# Designing a minibinder against RNA polymerase subunit sigma-24

The starting design was a helical minibinder of 74 residues, which lay with its second and third helices against RNA polymerase subunit sigma-24 from Actinomycetes.

Target sequence: MADGGTRADFEAYVAARYGALLGLAYLLTQDRGLAEDLVQVTLTKCWLAWRKVQADDPTAYVRRVMVNTHTEWWRRRRGGKELPTDDLSAVAPAAYGAGSVRLVEHSDLMQALRRLPKKMCAAVVLRYFEDLSEAETADVLGCSIGTVKSQTHRALTKLRVDLNSQATTETR

Starting binder: MTIPEKYEELARETKALLNNPDATIPMLKAQIAVGQELFRQTGSAEVAVAPFKLILREAIMTDEEEEEEAERNA

Co-folded model of the target and the binder:
């Protein structure tokens, strides 16, 4: 019964923030199923550590856990083959980084985001979807403010070029 | 109002805010929050990210203008 208030606080936090977390996860993974899996793992990790969270606003911590989990899953798939593993924390969903994924959404910008290097995509999403400052984004990504600035600029440049090449299809 | 109709309304409202010179950042963030909730309810990503897409296009234009100014002054 003493932990019932801690559980209730976590459950209230999740209820209030689930939509924002799912949106962030969707923009990071560009796949609805992967986004749901990422949120589930993120919230499980946050629950296991919930009593240690001493921040006035746990959202920064939760964002960091999500971004770190996403980066970890993507890094483990970059070798071109699935690793055999006894480490359950290292297990990514089978679809993470898998071959062809049929994209049913016809958004030019979502396709351009999908083509970004993952750190650039995370920087842009944190800056403009989550409306974080460069300093707040640096804290979440675990890098310098200068790195956030360069990653954001490079991402915006790549998006501009990609979208302009798509816009050449009609003149009259 | 059906779910598809809510999505179309969100997109129209977001475009109207971006074309409104008096629109503020909190107003655009409110549209993102509505889209996030609609994504949770339905799984439709297109409308859920519509405000983000428009905000991001503005950021792209601003970044390009700053780079051009810096090069002109270099």

Nothing was measured in the lab, so every structure and outcome here is a computer prediction.

On the binder's helix 2, Q36 and F39 covered the target helix carrying G19 to Y26. On helix 3, F52 sat among the target's L27, L113, Y128 and F129, while I60, D63 and E64 met its H153 to R160 stretch. Each variant was made from the running best and compared with it.

## The central helices and their edges

According to the prediction, K to M at position 53 made the binder better at holding the target. The lysine had hydrogen-bonded to the target's S107 and touched L109. Methionine gave up that bond and lay against L109 and M110 as the binder shifted. An uncharged chain probably suited this greasy patch, and M53 was carried forward.

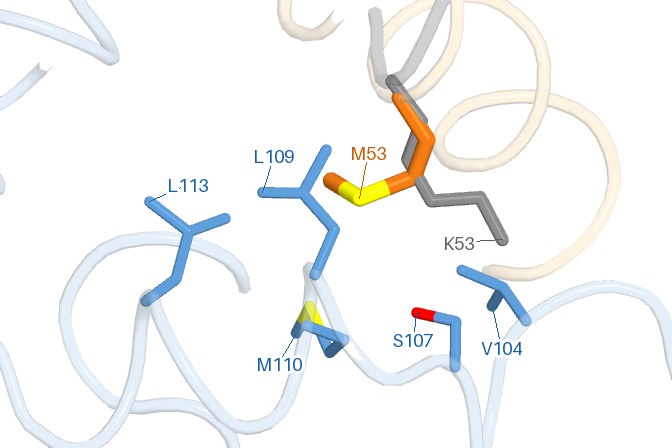
K to M at position 53 near the target's S107, L109 and M110, with the old side chain gray, the new one orange and target residues blue. Each close-up shows one of several predicted models, with close polar atoms joined by dashes; the text follows the consensus of the predictions, so the two can differ.

The predicted outcome of F to Q at position 39 with R to Q at position 40 was a loss of binding. The glutamines hydrogen-bonded to the target backbone at G19 and A15, respectively, but the phenylalanine's contacts with the target's L22, G23 and Y26 vanished. Losing that nonpolar cover may have outweighed the new bonds, though neither replacement was tried alone.

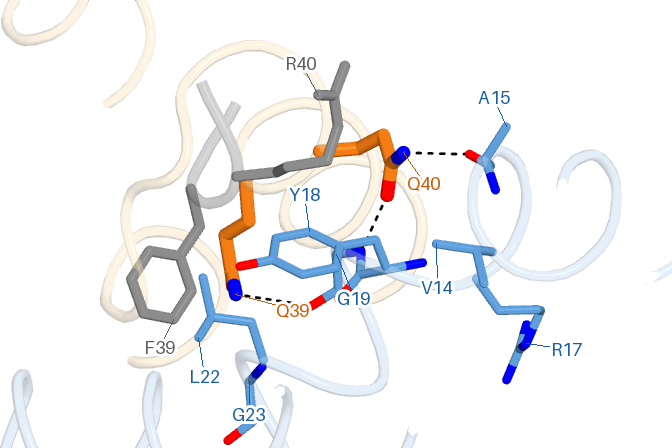
F to Q at position 39 and R to Q at position 40, beside the target's A15, Y18, G19, L22 and G23.

With E to V at position 67, the binder was expected to bind more readily. The glutamate had formed a salt bridge with the target's R160, whereas valine only grazed H153. These contacts did not explain the gain, but V67 joined the running best.

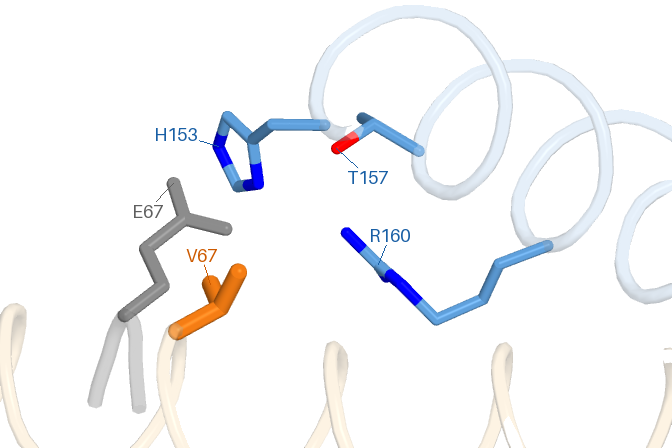
E to V at position 67, with the target's H153, T157 and R160.

The variant with V to K at position 49 was predicted to fall far short of the running best. Valine had rested against the target's Y26. Lysine hydrogen-bonded to that tyrosine and reached M110, but the binder moved and helix 1 lost its hold on the target's Y96, V101 and L103. A charge was probably costly in such nonpolar surroundings.

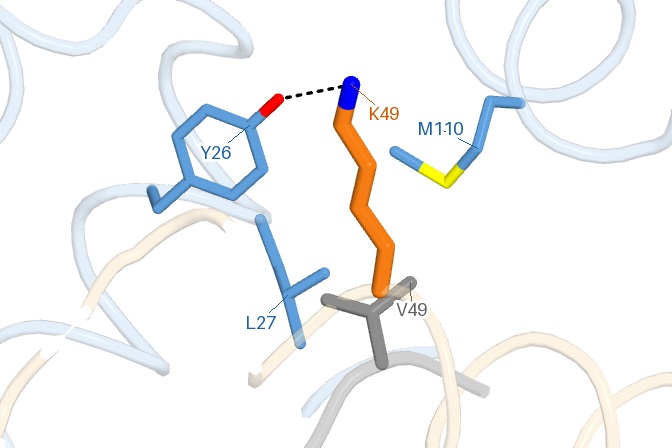
V to K at position 49, with the target's Y26, L27 and M110.

## Helix 1 and the target's loop

Under K to E at position 15, modelled binding was impaired. The lysine had lain along the target's V101, while glutamate merely brushed G99 and S100. The binder's L18 and N19 gained hydrogen bonds to the target's R102, but its A11, T14 and E46 lost contact with V101 or L103. Nonpolar contact with this loop seemed the more valuable kind.

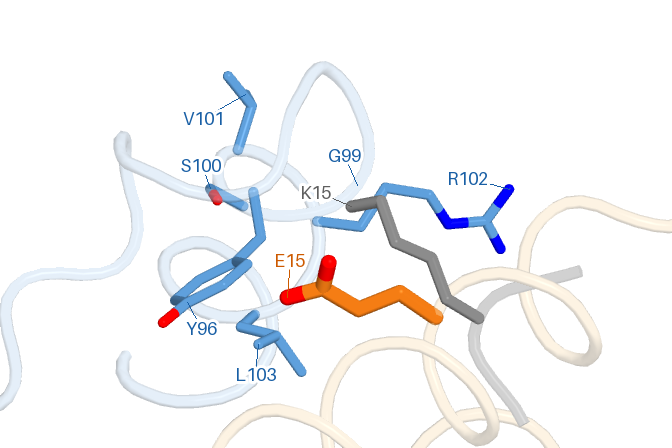
K to E at position 15, beside the target's loop from G99 to L103.

Together, P to E at position 4 and V to K at position 34 made the binder worse at holding the target in the prediction. Neither original residue had a lasting target contact, nor did K34. The new E4 formed a salt bridge with the target's R102, but the binder repositioned and helix 1 let go of the target's Y96, V101 and L103. Either replacement could have been responsible.

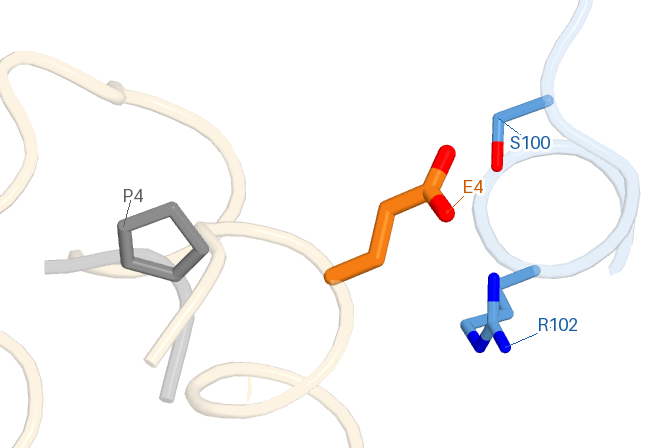
P to E at position 4 near the target's S100 and R102, with the old binder overlaid on the new pose.

## Along helices 2 and 3

The computed outcome of Q to E at position 36 was a large loss of binding. Glutamine had nestled against the target's G19, A20 and F129. With glutamate, the binder could not be placed reliably. As the two side chains are similar in size, the likely problem was a negative charge pressed against a nonpolar surface.

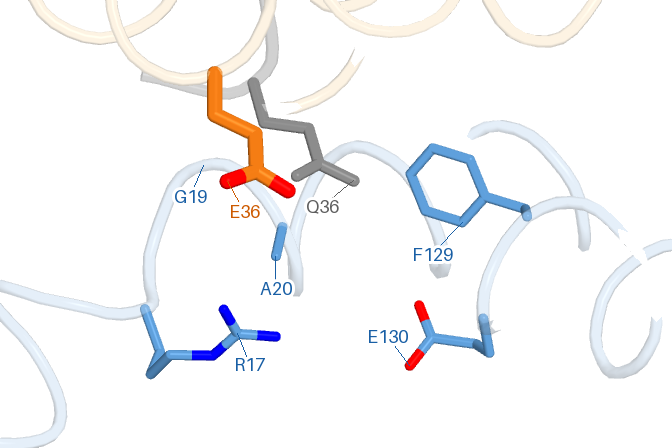
Q to E at position 36, with the target's G19, A20, F129 and E130.

Given N to D at position 20 and V to I at position 47, the binder was expected to bind less readily. Position 20 stayed clear of the target either way. V47 had touched the target's L103, but isoleucine did not, and the binder's T14 and E46 lost L103 too. A disturbed fit against the loop was plausible, though the two effects could not be separated.

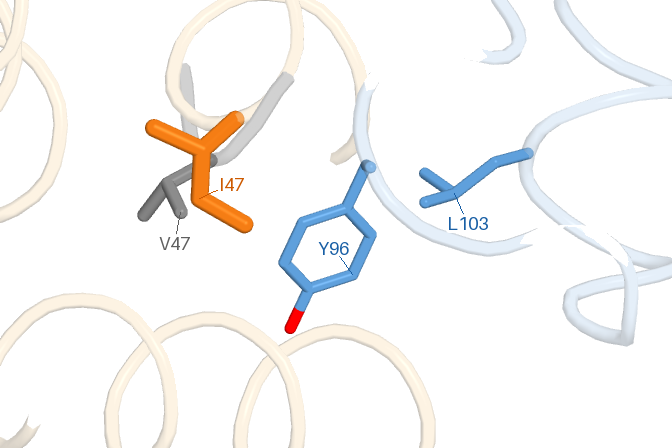
V to I at position 47, with the target's Y96 and L103.

With D to S at position 63, the binder was predicted to underperform the running best by a wide margin. Serine kept the aspartate's contact with the target's L156 but lost its hydrogen bond to H153. That bond probably anchored this end of helix 3, since more distant contacts with the target's Y26, R32 and L103 also slipped.

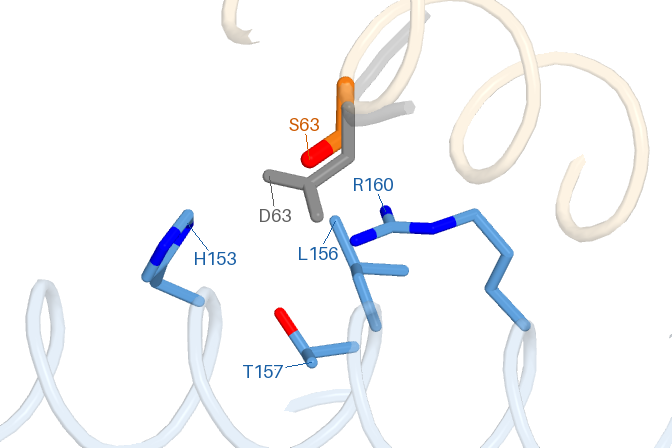
D to S at position 63, with the target's H153, L156 and R160.

## The start of helix 3

Under E to V at position 46 and A to M at position 48, predicted binding was improved. The glutamate had touched the target's Y96, L103 and V104, while valine met L103 and H106. Alanine had hardly reached the target's F129, whereas methionine lay against both F129 and G23, perhaps filling spare room. The binder also shifted, and neither replacement could be credited alone. Both were kept.

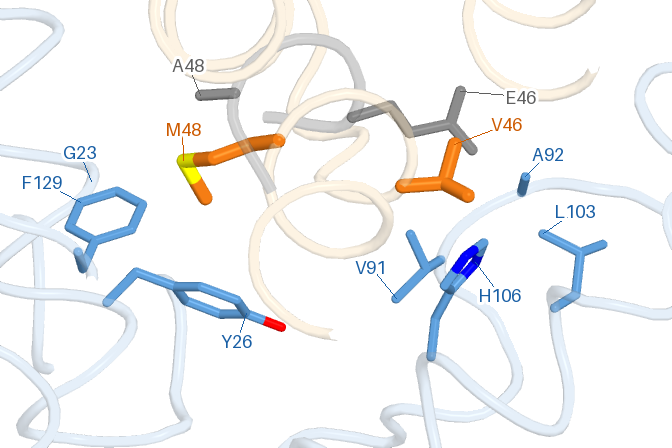
E to V at position 46 and A to M at position 48, with the target's G23, L103, H106 and F129.

According to the prediction, V to I at position 49 left the binder no better or worse at holding the target. Isoleucine kept valine's contacts with the target's H106 and M110 and added L27 and L109. The site apparently tolerated a slightly larger aliphatic group without rewarding it, and valine stayed.

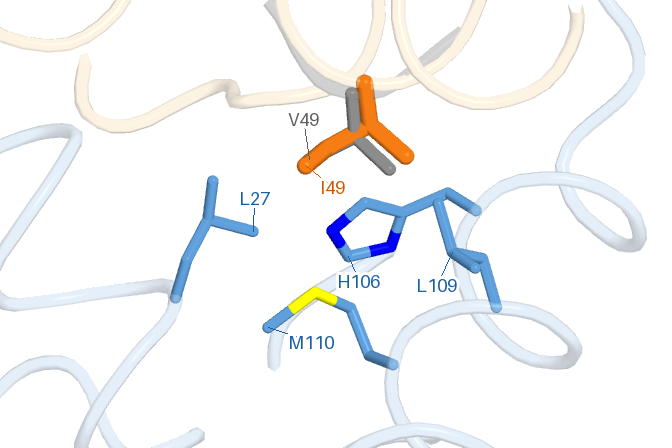
V to I at position 49, with the target's L27, H106, L109 and M110.

The modelled outcome of V to H at position 49 was a steep loss of binding. Histidine kept the target's M110 and reached Y26 and L27, but lost H106. Taken with lysine and isoleucine, this suggested that the site wanted an aliphatic side chain and coped badly with polar ones.

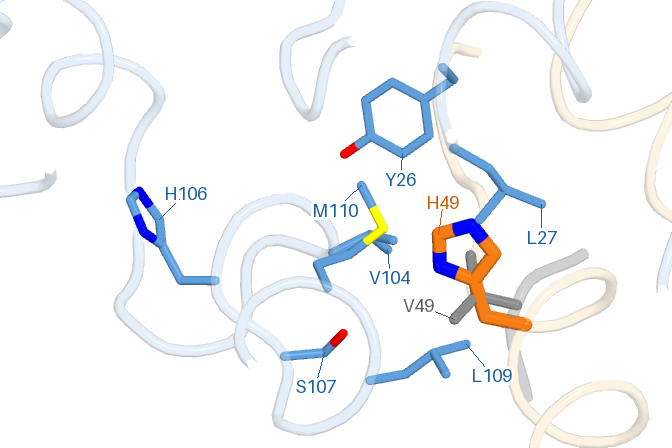
V to H at position 49, with the target's Y26, L27, H106 and M110.

## Helix 3 and the aromatic patch

With V to E at position 46 and I to S at position 60, the binder was expected to bind more readily. The restored glutamate touched the target's L103 and H106, as valine had. Serine kept isoleucine's contacts with the target's L156 and R160 but lost L159, and its backbone hydrogen-bonded to R160 as the binder resettled. The smaller residue may have allowed a closer approach, though it was not tested alone. Both replacements were carried forward.

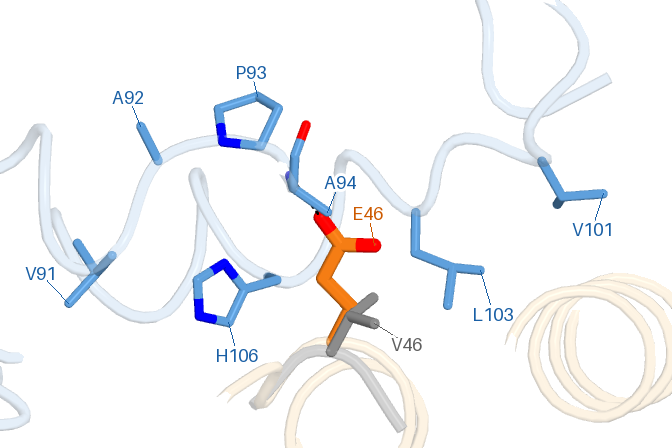
V to E at position 46, with the target's L103 and H106.

The variant with E to K at position 64 was predicted to perform like the running best. A salt bridge with the target's R160 gave way to a pairing of like charges, although the side chains still touched. The bridge was perhaps worth little, or new helix 1 contacts with the target's Y96 and S100 made up for it. Glutamate stayed.

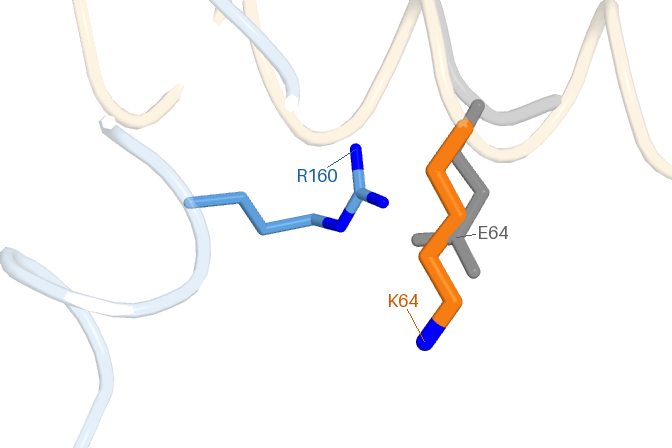
E to K at position 64, beside the target's R160.

Under E to K at position 64 plus E to L at position 65, computed binding was severely impaired. Position 64 lost the target's R160 entirely, while position 65, previously out of contact, met Y128. The binder moved, and helix 2 lost contact with the target's A20, G23 and Y26. Since K64 alone had been neutral, the leucine was implicated, at least in this pairing, perhaps by favoring a poorer placement.

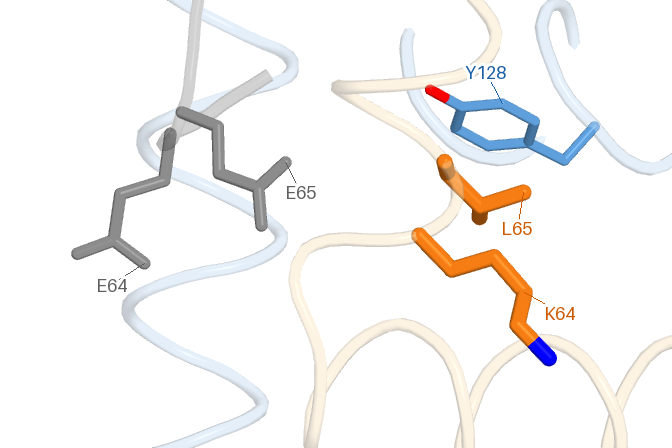
E to K at position 64 and E to L at position 65, with the target's Y128 and the old binder overlaid on the new pose.

In the prediction, E to A at position 8 with S to I at position 60 made the binder worse at holding the target. Alanine lost the glutamate's faint contact with the target's G99 to V101. Isoleucine regained the target's L159, but the backbone hydrogen bond to R160 disappeared. This again fitted a preference for serine at position 60, though a second replacement still clouded the comparison.

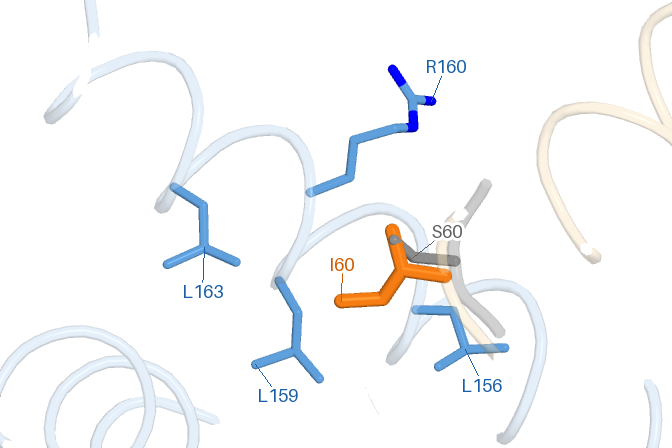
S to I at position 60, with the target's L156, L159 and R160.

The predicted outcome of F to Y at position 52 was a large loss of binding. Phenylalanine had been enclosed by the target's L27, L109, V125, Y128 and F129. With tyrosine, no trustworthy placement emerged. The pocket probably offered neither room nor a hydrogen-bonding partner for the added hydroxyl.

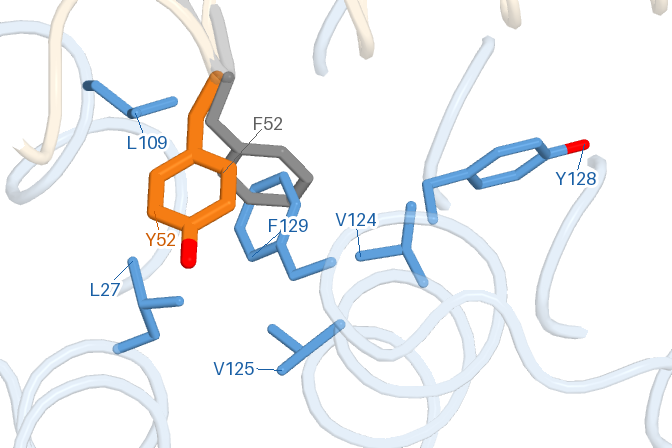
F to Y at position 52, with the target's L27, L109, V125, Y128 and F129.

## What this target wants

The overall best design combined M48, M53, S60 and V67, with position 46 back at glutamate. Its interface was confidently modelled, and it was predicted to bind far better than the start.

Final binder: MTIPEKYEELARETKALLNNPDATIPMLKAQIAVGQELFRQTGSAEVMVAPFMLILREASMTDEEEVEEAERNA

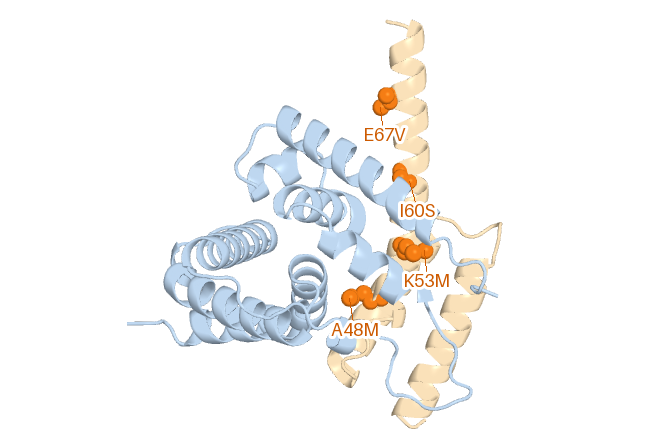
The final complex, with the target pale blue, the binder pale orange and side chains that differ from the start as orange spheres.

The predictions favored a nonpolar center on the binder: phenylalanine at 52 in the target's hydrophobic pocket, valine or isoleucine at 49, and methionine at 53 against the target's L109. Around it, they favored neutral glutamine at 36 beside the target's F129, aspartate at 63 to bond with H153, and valine over glutamate at 67. Support for the binder's F39, M48 and S60 came only from paired replacements.

The predictions disfavored a charge at binder position 36, polar side chains at 49, a hydroxyl on the ring at 52, and leucine at 65 alongside K64. Salt bridges at the rim were an unreliable guide, and new polar contacts did not make up for a loosened fit against the target's V101 and L103.